Interviewer: How does a binder cover exposed hydrophobic side chains while also satisfying a lysine-rich helix and loop beside them? That is the problem at this site on an ABM domain-containing protein from Bacillaceae.

The target is: MYIVTNTIRVKTGFGDELIARFKETKAIQEFEGFVRLELWRTEGVTEFEELKVCTTWDKKESFEAWFKSESFKKAHSGKKGKSGNVIGSDIHKYEVVVEHAAAVPVE

The starting minibinder is: QIKLKDKFTEDELYEAFEELMDFALEMARKGIDSELLEEMWDIIYWASFEDLLEEFEKFIKEALRLREEIEAAQ

Predicted structure:
Amino acid sequence: MYIVTNTIRVKTGFGDELIARFKETKAIQEFEGFVRLELWRTEGVTEFEELKVCTTWDKKESFEAWFKSESFKKAHSGKKGKSGNVIGSDIHKYEVVVEHAAAVPVE
Amino acid sequence: QIKLKDKFTEDELYEAFEELMDFALEMARKGIDSELLEEMWDIIYWASFEDLLEEFEKFIKEALRLREEIEAAQ
Repeated sequence: MYIVTNTIRVKTGFGDELIARFKETKAIQEFEGFVRLELWRTEGVTEFEELKVCTTWDKKESFEAWFKSESFKKAHSGKKGKSGNVIGSDIHKYEVVVEHAAAVPVE
Repeated sequence: QIKLKDKFTEDELYEAFEELMDFALEMARKGIDSELLEEMWDIIYWASFEDLLEEFEKFIKEALRLREEIEAAQ
């Protein structure tokens, strides 16, 4: 499993607008090796709002094929206005090296 | 085609970004696989999520330089 996160910090009051953008289905969901997209809201932040976009892929190569695609370009070019409400962002990439799932109840 | 220079308007930076993505995709279609092209993809990726115009400009300038190097190697 390979995970890519984009942490987005926005001015207070603009988090719900950003969340709304992720409620629609996205072309990324159709891409080979895509596992899931989650949007996380960071708790305990008072000076701004912080949201984290977490995408999970079956392997690094699947993510790389996606960002090197016409699909990625289309989603991340011409329609992308730089929002005046975003005050910062950071990208991190992770390889999942150990994973445990919830135990299945025995009946 | 937007060329590398010292100062860019905001509109020029967005136009250059579109051109750089098109260039990288074209190189991939031609089967070009180089360390310079991989470095350019990394720059394109980081630029895609940069919201600060000054930092975005730095990414665009570096990617434009890489395009010149890749073109010169062809």

Designer: All structures and outcomes here are computed predictions, and real binding may differ. Each mutant is made from the running best, initially this starting design, and its edits are kept only when I say so.

Interviewer: Is S48G a downgrade from the running best?

Designer: Yes, a large predicted downgrade. S48, on the binder's second helix, rests against target F72 and H76, and the mutant has no reliable placement. Glycine may both remove that contact and loosen the helix.

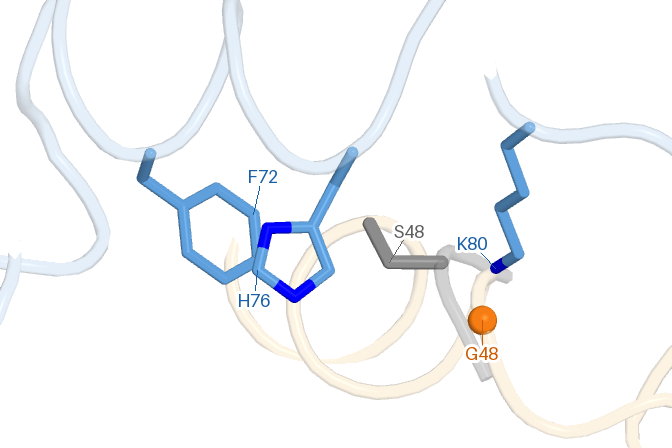
S48G overlaid on the earlier pose near target F72 and H76, with the old side chain gray, the new orange and target residues blue. These views use one predicted model apiece and draw its polar contacts as dashes; the text follows the consensus of the predictions, so the two can differ.

Interviewer: Could E18R, Y45P and A47V tighten the hold?

Designer: No, the modelled hold is far looser, with no dependable pose. Binder E18 pairs with target K73, Y45 covers a hydrophobic patch, and A47 grazes target K82. Charge reversal and a helix-breaking proline are both plausible causes.

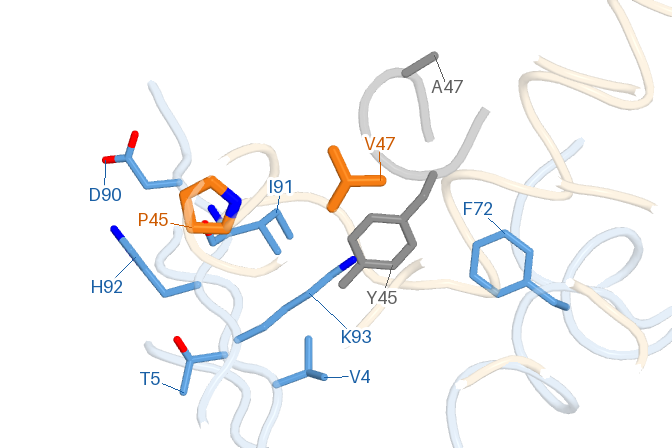
Y45P and A47V overlaid on the earlier pose, near target F72, I91 and K93.

Interviewer: Is binding diminished with W41Y?

Designer: Yes, predicted binding is greatly diminished. Binder W41 lies against target F67 and K68. The mutant's placement is uncertain, but tyrosine's smaller ring probably cannot cover the same surface.

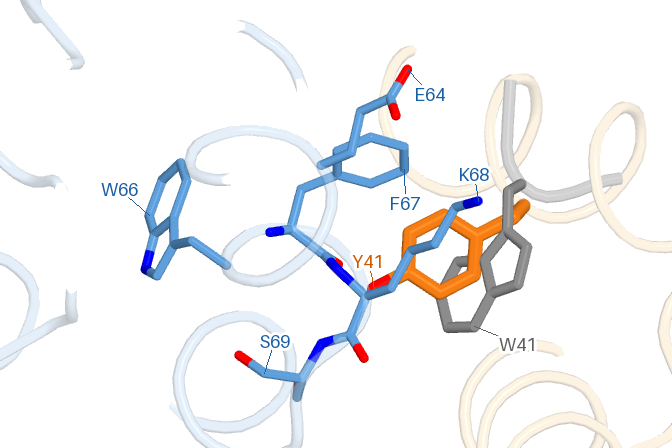
W41Y overlaid on the earlier pose, near target F67 and K68.

Interviewer: What would you anticipate from L25V with F49H?

Designer: A steep predicted decline, without a clear pose. Binder L25 meets target S69, E70 and K73, while the binder's loop residue F49 meets target N6, F72, H76 and I91. Both edits shed hydrophobic surface; either could be responsible.

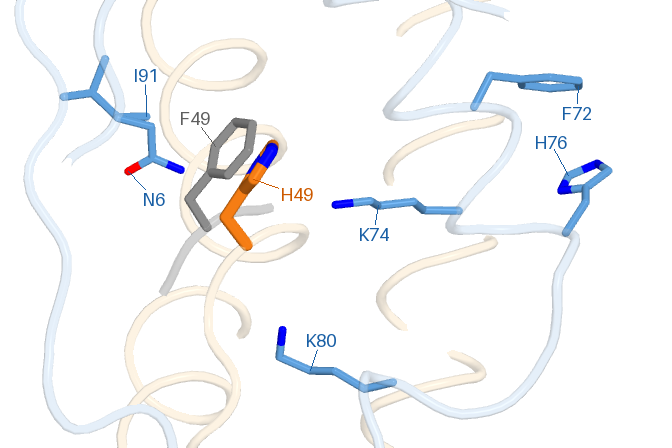
F49H near target N6, F72, H76 and I91.

Interviewer: What do Y14F and S48M do to affinity?

Designer: They sharply reduce predicted affinity, leaving the docking unresolved. Binder Y14 leans on target K82 and would lose only its hydroxyl, whereas methionine may crowd serine's place beside target F72 and H76.

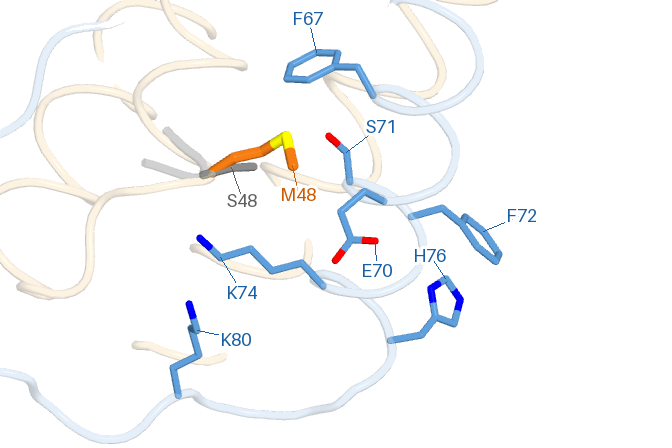
S48M near target F72 and H76.

Interviewer: Is binding impaired by Y14L with Y45V?

Designer: Yes, predicted binding is impaired, and the new contacts are uncertain. The binder gives up one ring against target K82 and another against target F63, F67, I91 and K93. Smaller side chains may not reach as well.

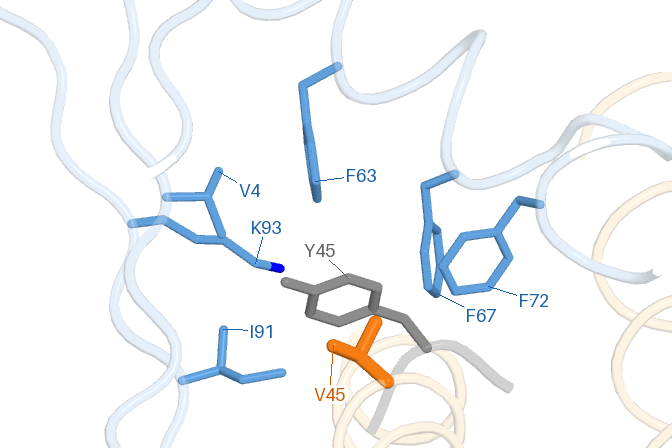
Y45V near target F63, F67 and I91.

Interviewer: Should Y14F alone count as a downgrade?

Designer: No, it is predicted to be a lateral move, and is not kept. Phenylalanine retains target K82 and touches K79, though binder F49 loses its backbone hydrogen bond to target S89. The hydroxyl seems dispensable, which implicates S48M in the earlier pair.

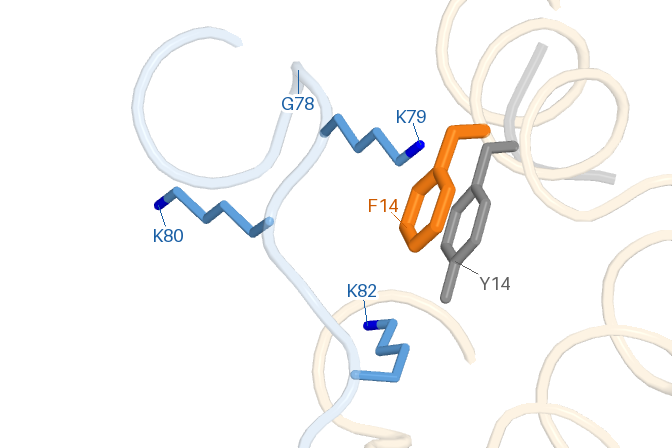
Y14F near target K79 and K82.

Interviewer: Could M21T with E50Q give a tighter hold?

Designer: No, a looser one is expected, with no settled pose. Binder M21 reaches target K73 and S77, which threonine may be too short to do. Binder E50 bonds to target K82 through backbone, so that contact doesn't explain glutamine's role.

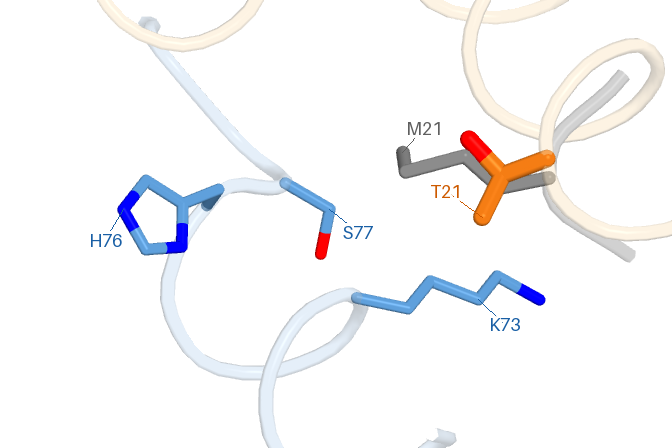
M21T near target K73, H76 and S77.

Interviewer: Is binding diminished in the A28Q, F49E, E50D mutant?

Designer: No, predicted binding is greatly enhanced, and this becomes the running best. Binder Q28 hydrogen bonds to the backbone of target K68, where alanine had no lasting contact. E49 leaves target F72 and H76 but hydrogen bonds to N6, and D50 keeps the backbone bond to target K82. The new polar bonds may help, though no edit is isolated.

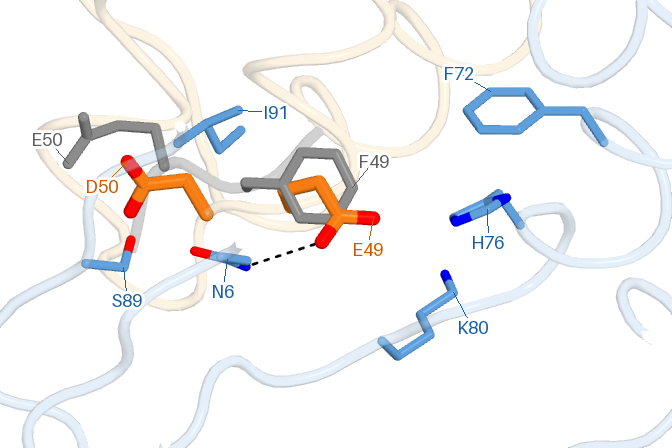
F49E and E50D near target N6, S89 and I91.

Interviewer: What do you expect from Y45L with S48H?

Designer: A decline in modelled binding. Leucine keeps target F63, F67 and I91 but loses F72. Histidine retains serine's partners, yet binder M21 loses target F72 and H76, perhaps displaced by the added bulk.

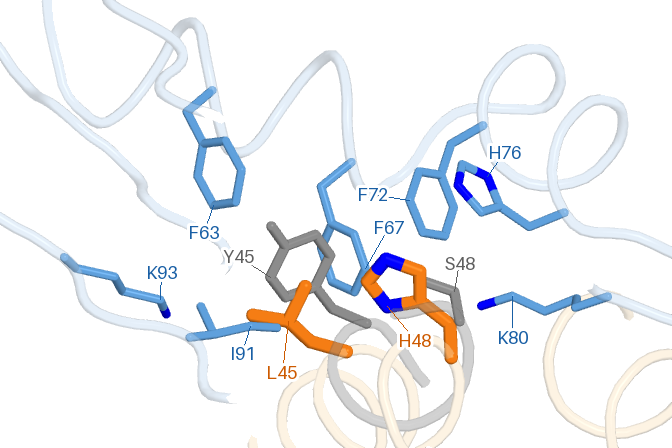
Y45L and S48H near target F67, F72 and H76.

Interviewer: What does E49K do to affinity?

Designer: It raises predicted affinity and joins the running best. Lysine trades the hydrogen bond to target N6 for one to S89, adds a backbone bond to K82, and lies along D90 and I91. Target D90 plausibly prefers a positive neighbour. Binder D50 also gains a salt bridge with target R21.

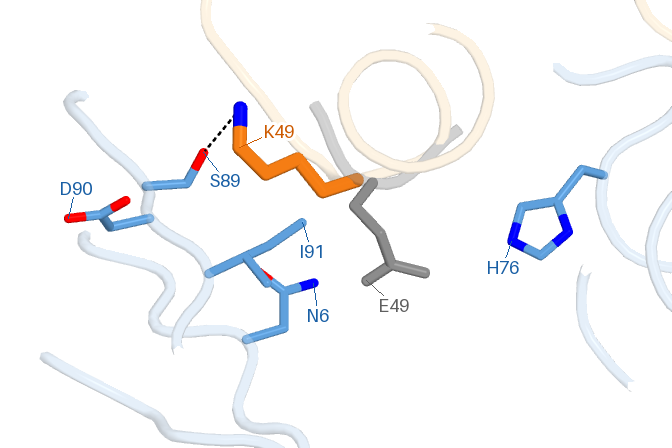
E49K near target S89, D90 and I91.

Interviewer: Do W46H and L52N impair binding?

Designer: Not at all; predicted binding is enhanced, and both carry forward. Histidine touches target I91 as tryptophan did. In the binder's loop, asparagine swaps leucine's contact with target I87 for a hydrogen bond to the V86 backbone. That may anchor the loop, but either edit could contribute.

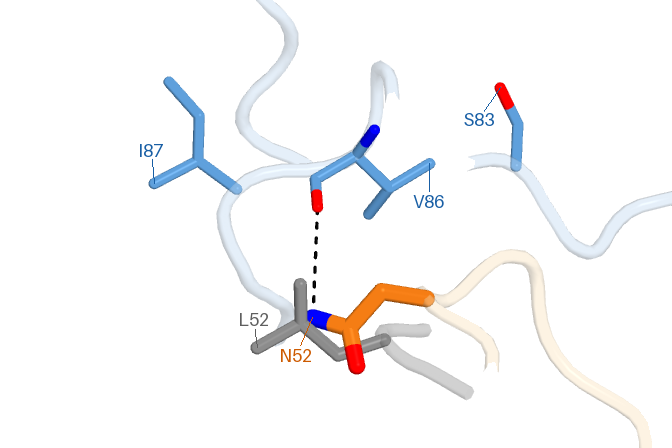
L52N near target V86 and I87.

Interviewer: Is A47G with S48G a downgrade?

Designer: Yes, a severe predicted downgrade, with no trustworthy pose. Binder A47 makes a backbone bond to target K82, and S48 meets target F72 and H76. Consecutive glycines probably fray this helix end, consistent with S48G alone.

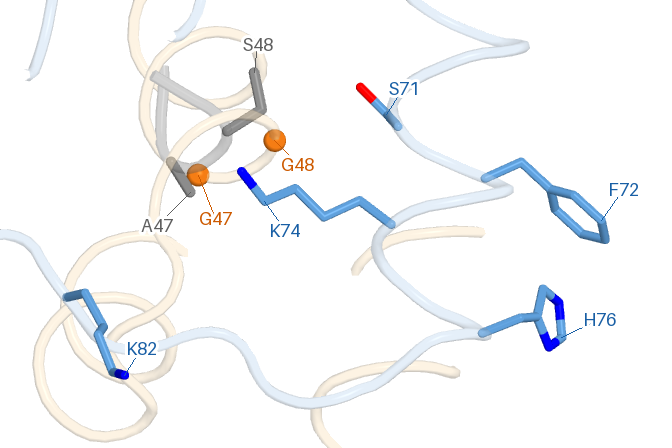
A47G and S48G near target F72, H76 and K82.

Interviewer: Could L25I and A47P strengthen the grip?

Designer: No, the computed grip is much looser and the placement unclear. Isoleucine branches earlier than leucine and may fit poorly against target S69, E70 and K73. Proline could distort the backbone that engages target K82.

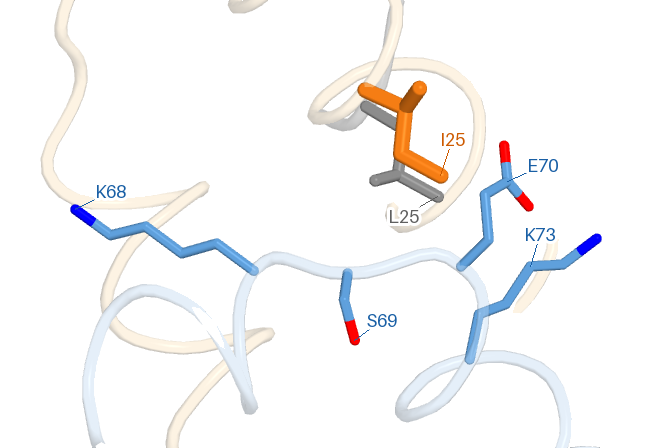
L25I overlaid on the earlier pose, near target S69, E70 and K73.

Interviewer: Does L53Q diminish binding?

Designer: Yes, markedly, in the prediction. L53, on the binder's third helix, rests against target K82, while glutamine finds no stable partner. Binder K49 and D50 also lose contacts, suggesting that leucine's hydrophobic bulk supports the adjoining loop.

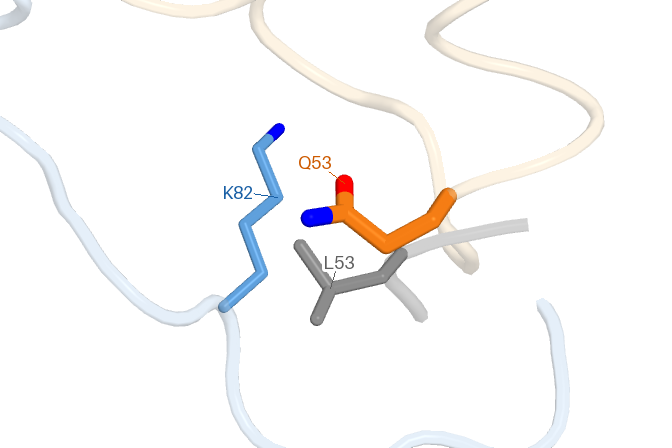
L53Q near target K82.

Interviewer: What would you anticipate from E38M with D50S?

Designer: A large predicted decline. Methionine loses the salt bridge to target K68. Serine hydrogen bonds to target K82 but abandons I8, L18 and the R21 salt bridge. The lost charge pairing probably matters, though I cannot separate the edits.

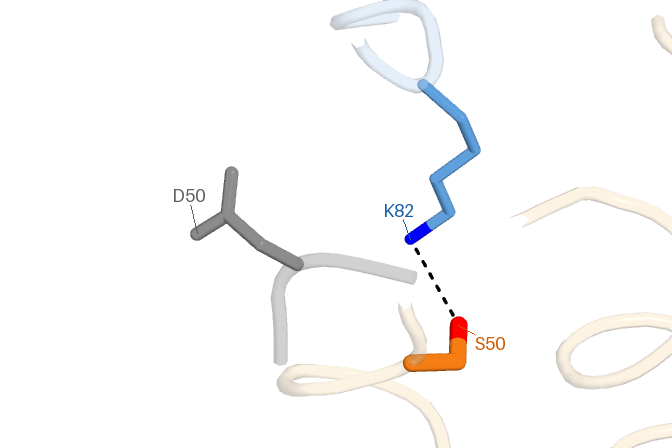
D50S near target K82, with the old binder overlaid on the new pose.

Interviewer: How do E38D and Y45T affect affinity?

Designer: They reduce predicted affinity. Aspartate preserves the salt bridge with target K68, but threonine only brushes target F67, F72 and I91, which tyrosine covers along with V4 and F63. Lost packing seems the likelier cause.

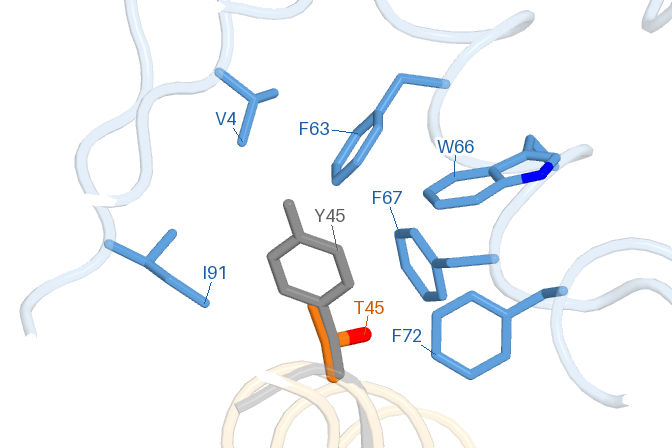
Y45T near target F67, F72 and I91.

Interviewer: Is binding impaired by Y45L with H46Y?

Designer: Yes, predicted binding is badly impaired, and no convincing pose emerges. Leucine again removes the ring from the hydrophobic patch. Tyrosine replaces histidine beside target I91, but the larger tryptophan fits there too, so size alone doesn't explain its role.

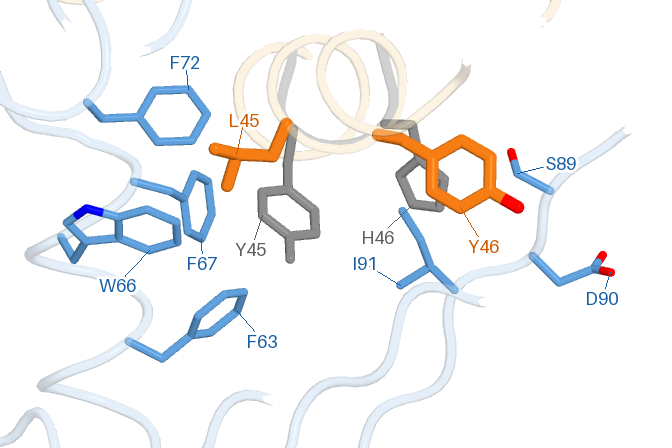
Y45L and H46Y overlaid on the earlier pose, near target F67, F72 and I91.

Interviewer: Which design is best overall?

Designer: The one carrying A28Q, W46H, F49K, E50D and L52N, predicted to bind far better than the start: QIKLKDKFTEDELYEAFEELMDFALEMQRKGIDSELLEEMWDIIYHASKDDNLEEFEKFIKEALRLREEIEAAQ

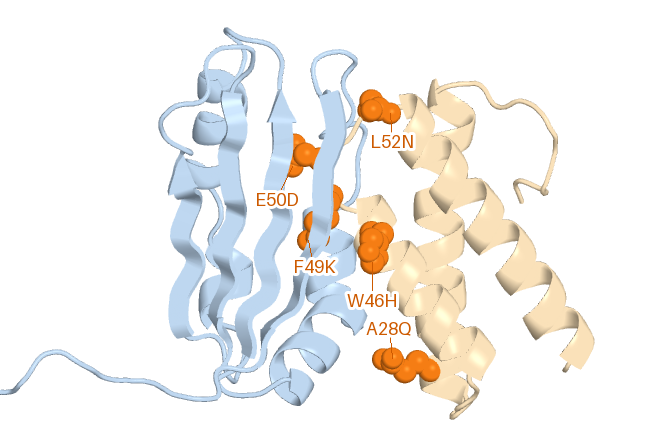
The final complex, with the target pale blue, the binder pale orange and changed side chains as orange spheres.

Interviewer: So what does this target want from a binder?

Designer: The predictions favor large aromatics on the second helix, with W41 against target F67 and K68, and Y45 across the hydrophobic patch, although Y45 is never edited alone. Serine suits binder position 48, and either tyrosine or phenylalanine serves at 14.

Around that core, they favor acids facing the target's positive charges: binder E18 and D22 with target K73, E38 with K68, and D50 with R21. The best design also bonds to target backbone through Q28 and N52, and holds target K82 with K49 and the hydrophobic L53.

They argue against shrinking the core aromatics, making position 53 polar, or putting glycine at 48. Less directly, since those edits come in combinations, they also disfavor bulk at 48, proline in the second helix and giving up salt bridges.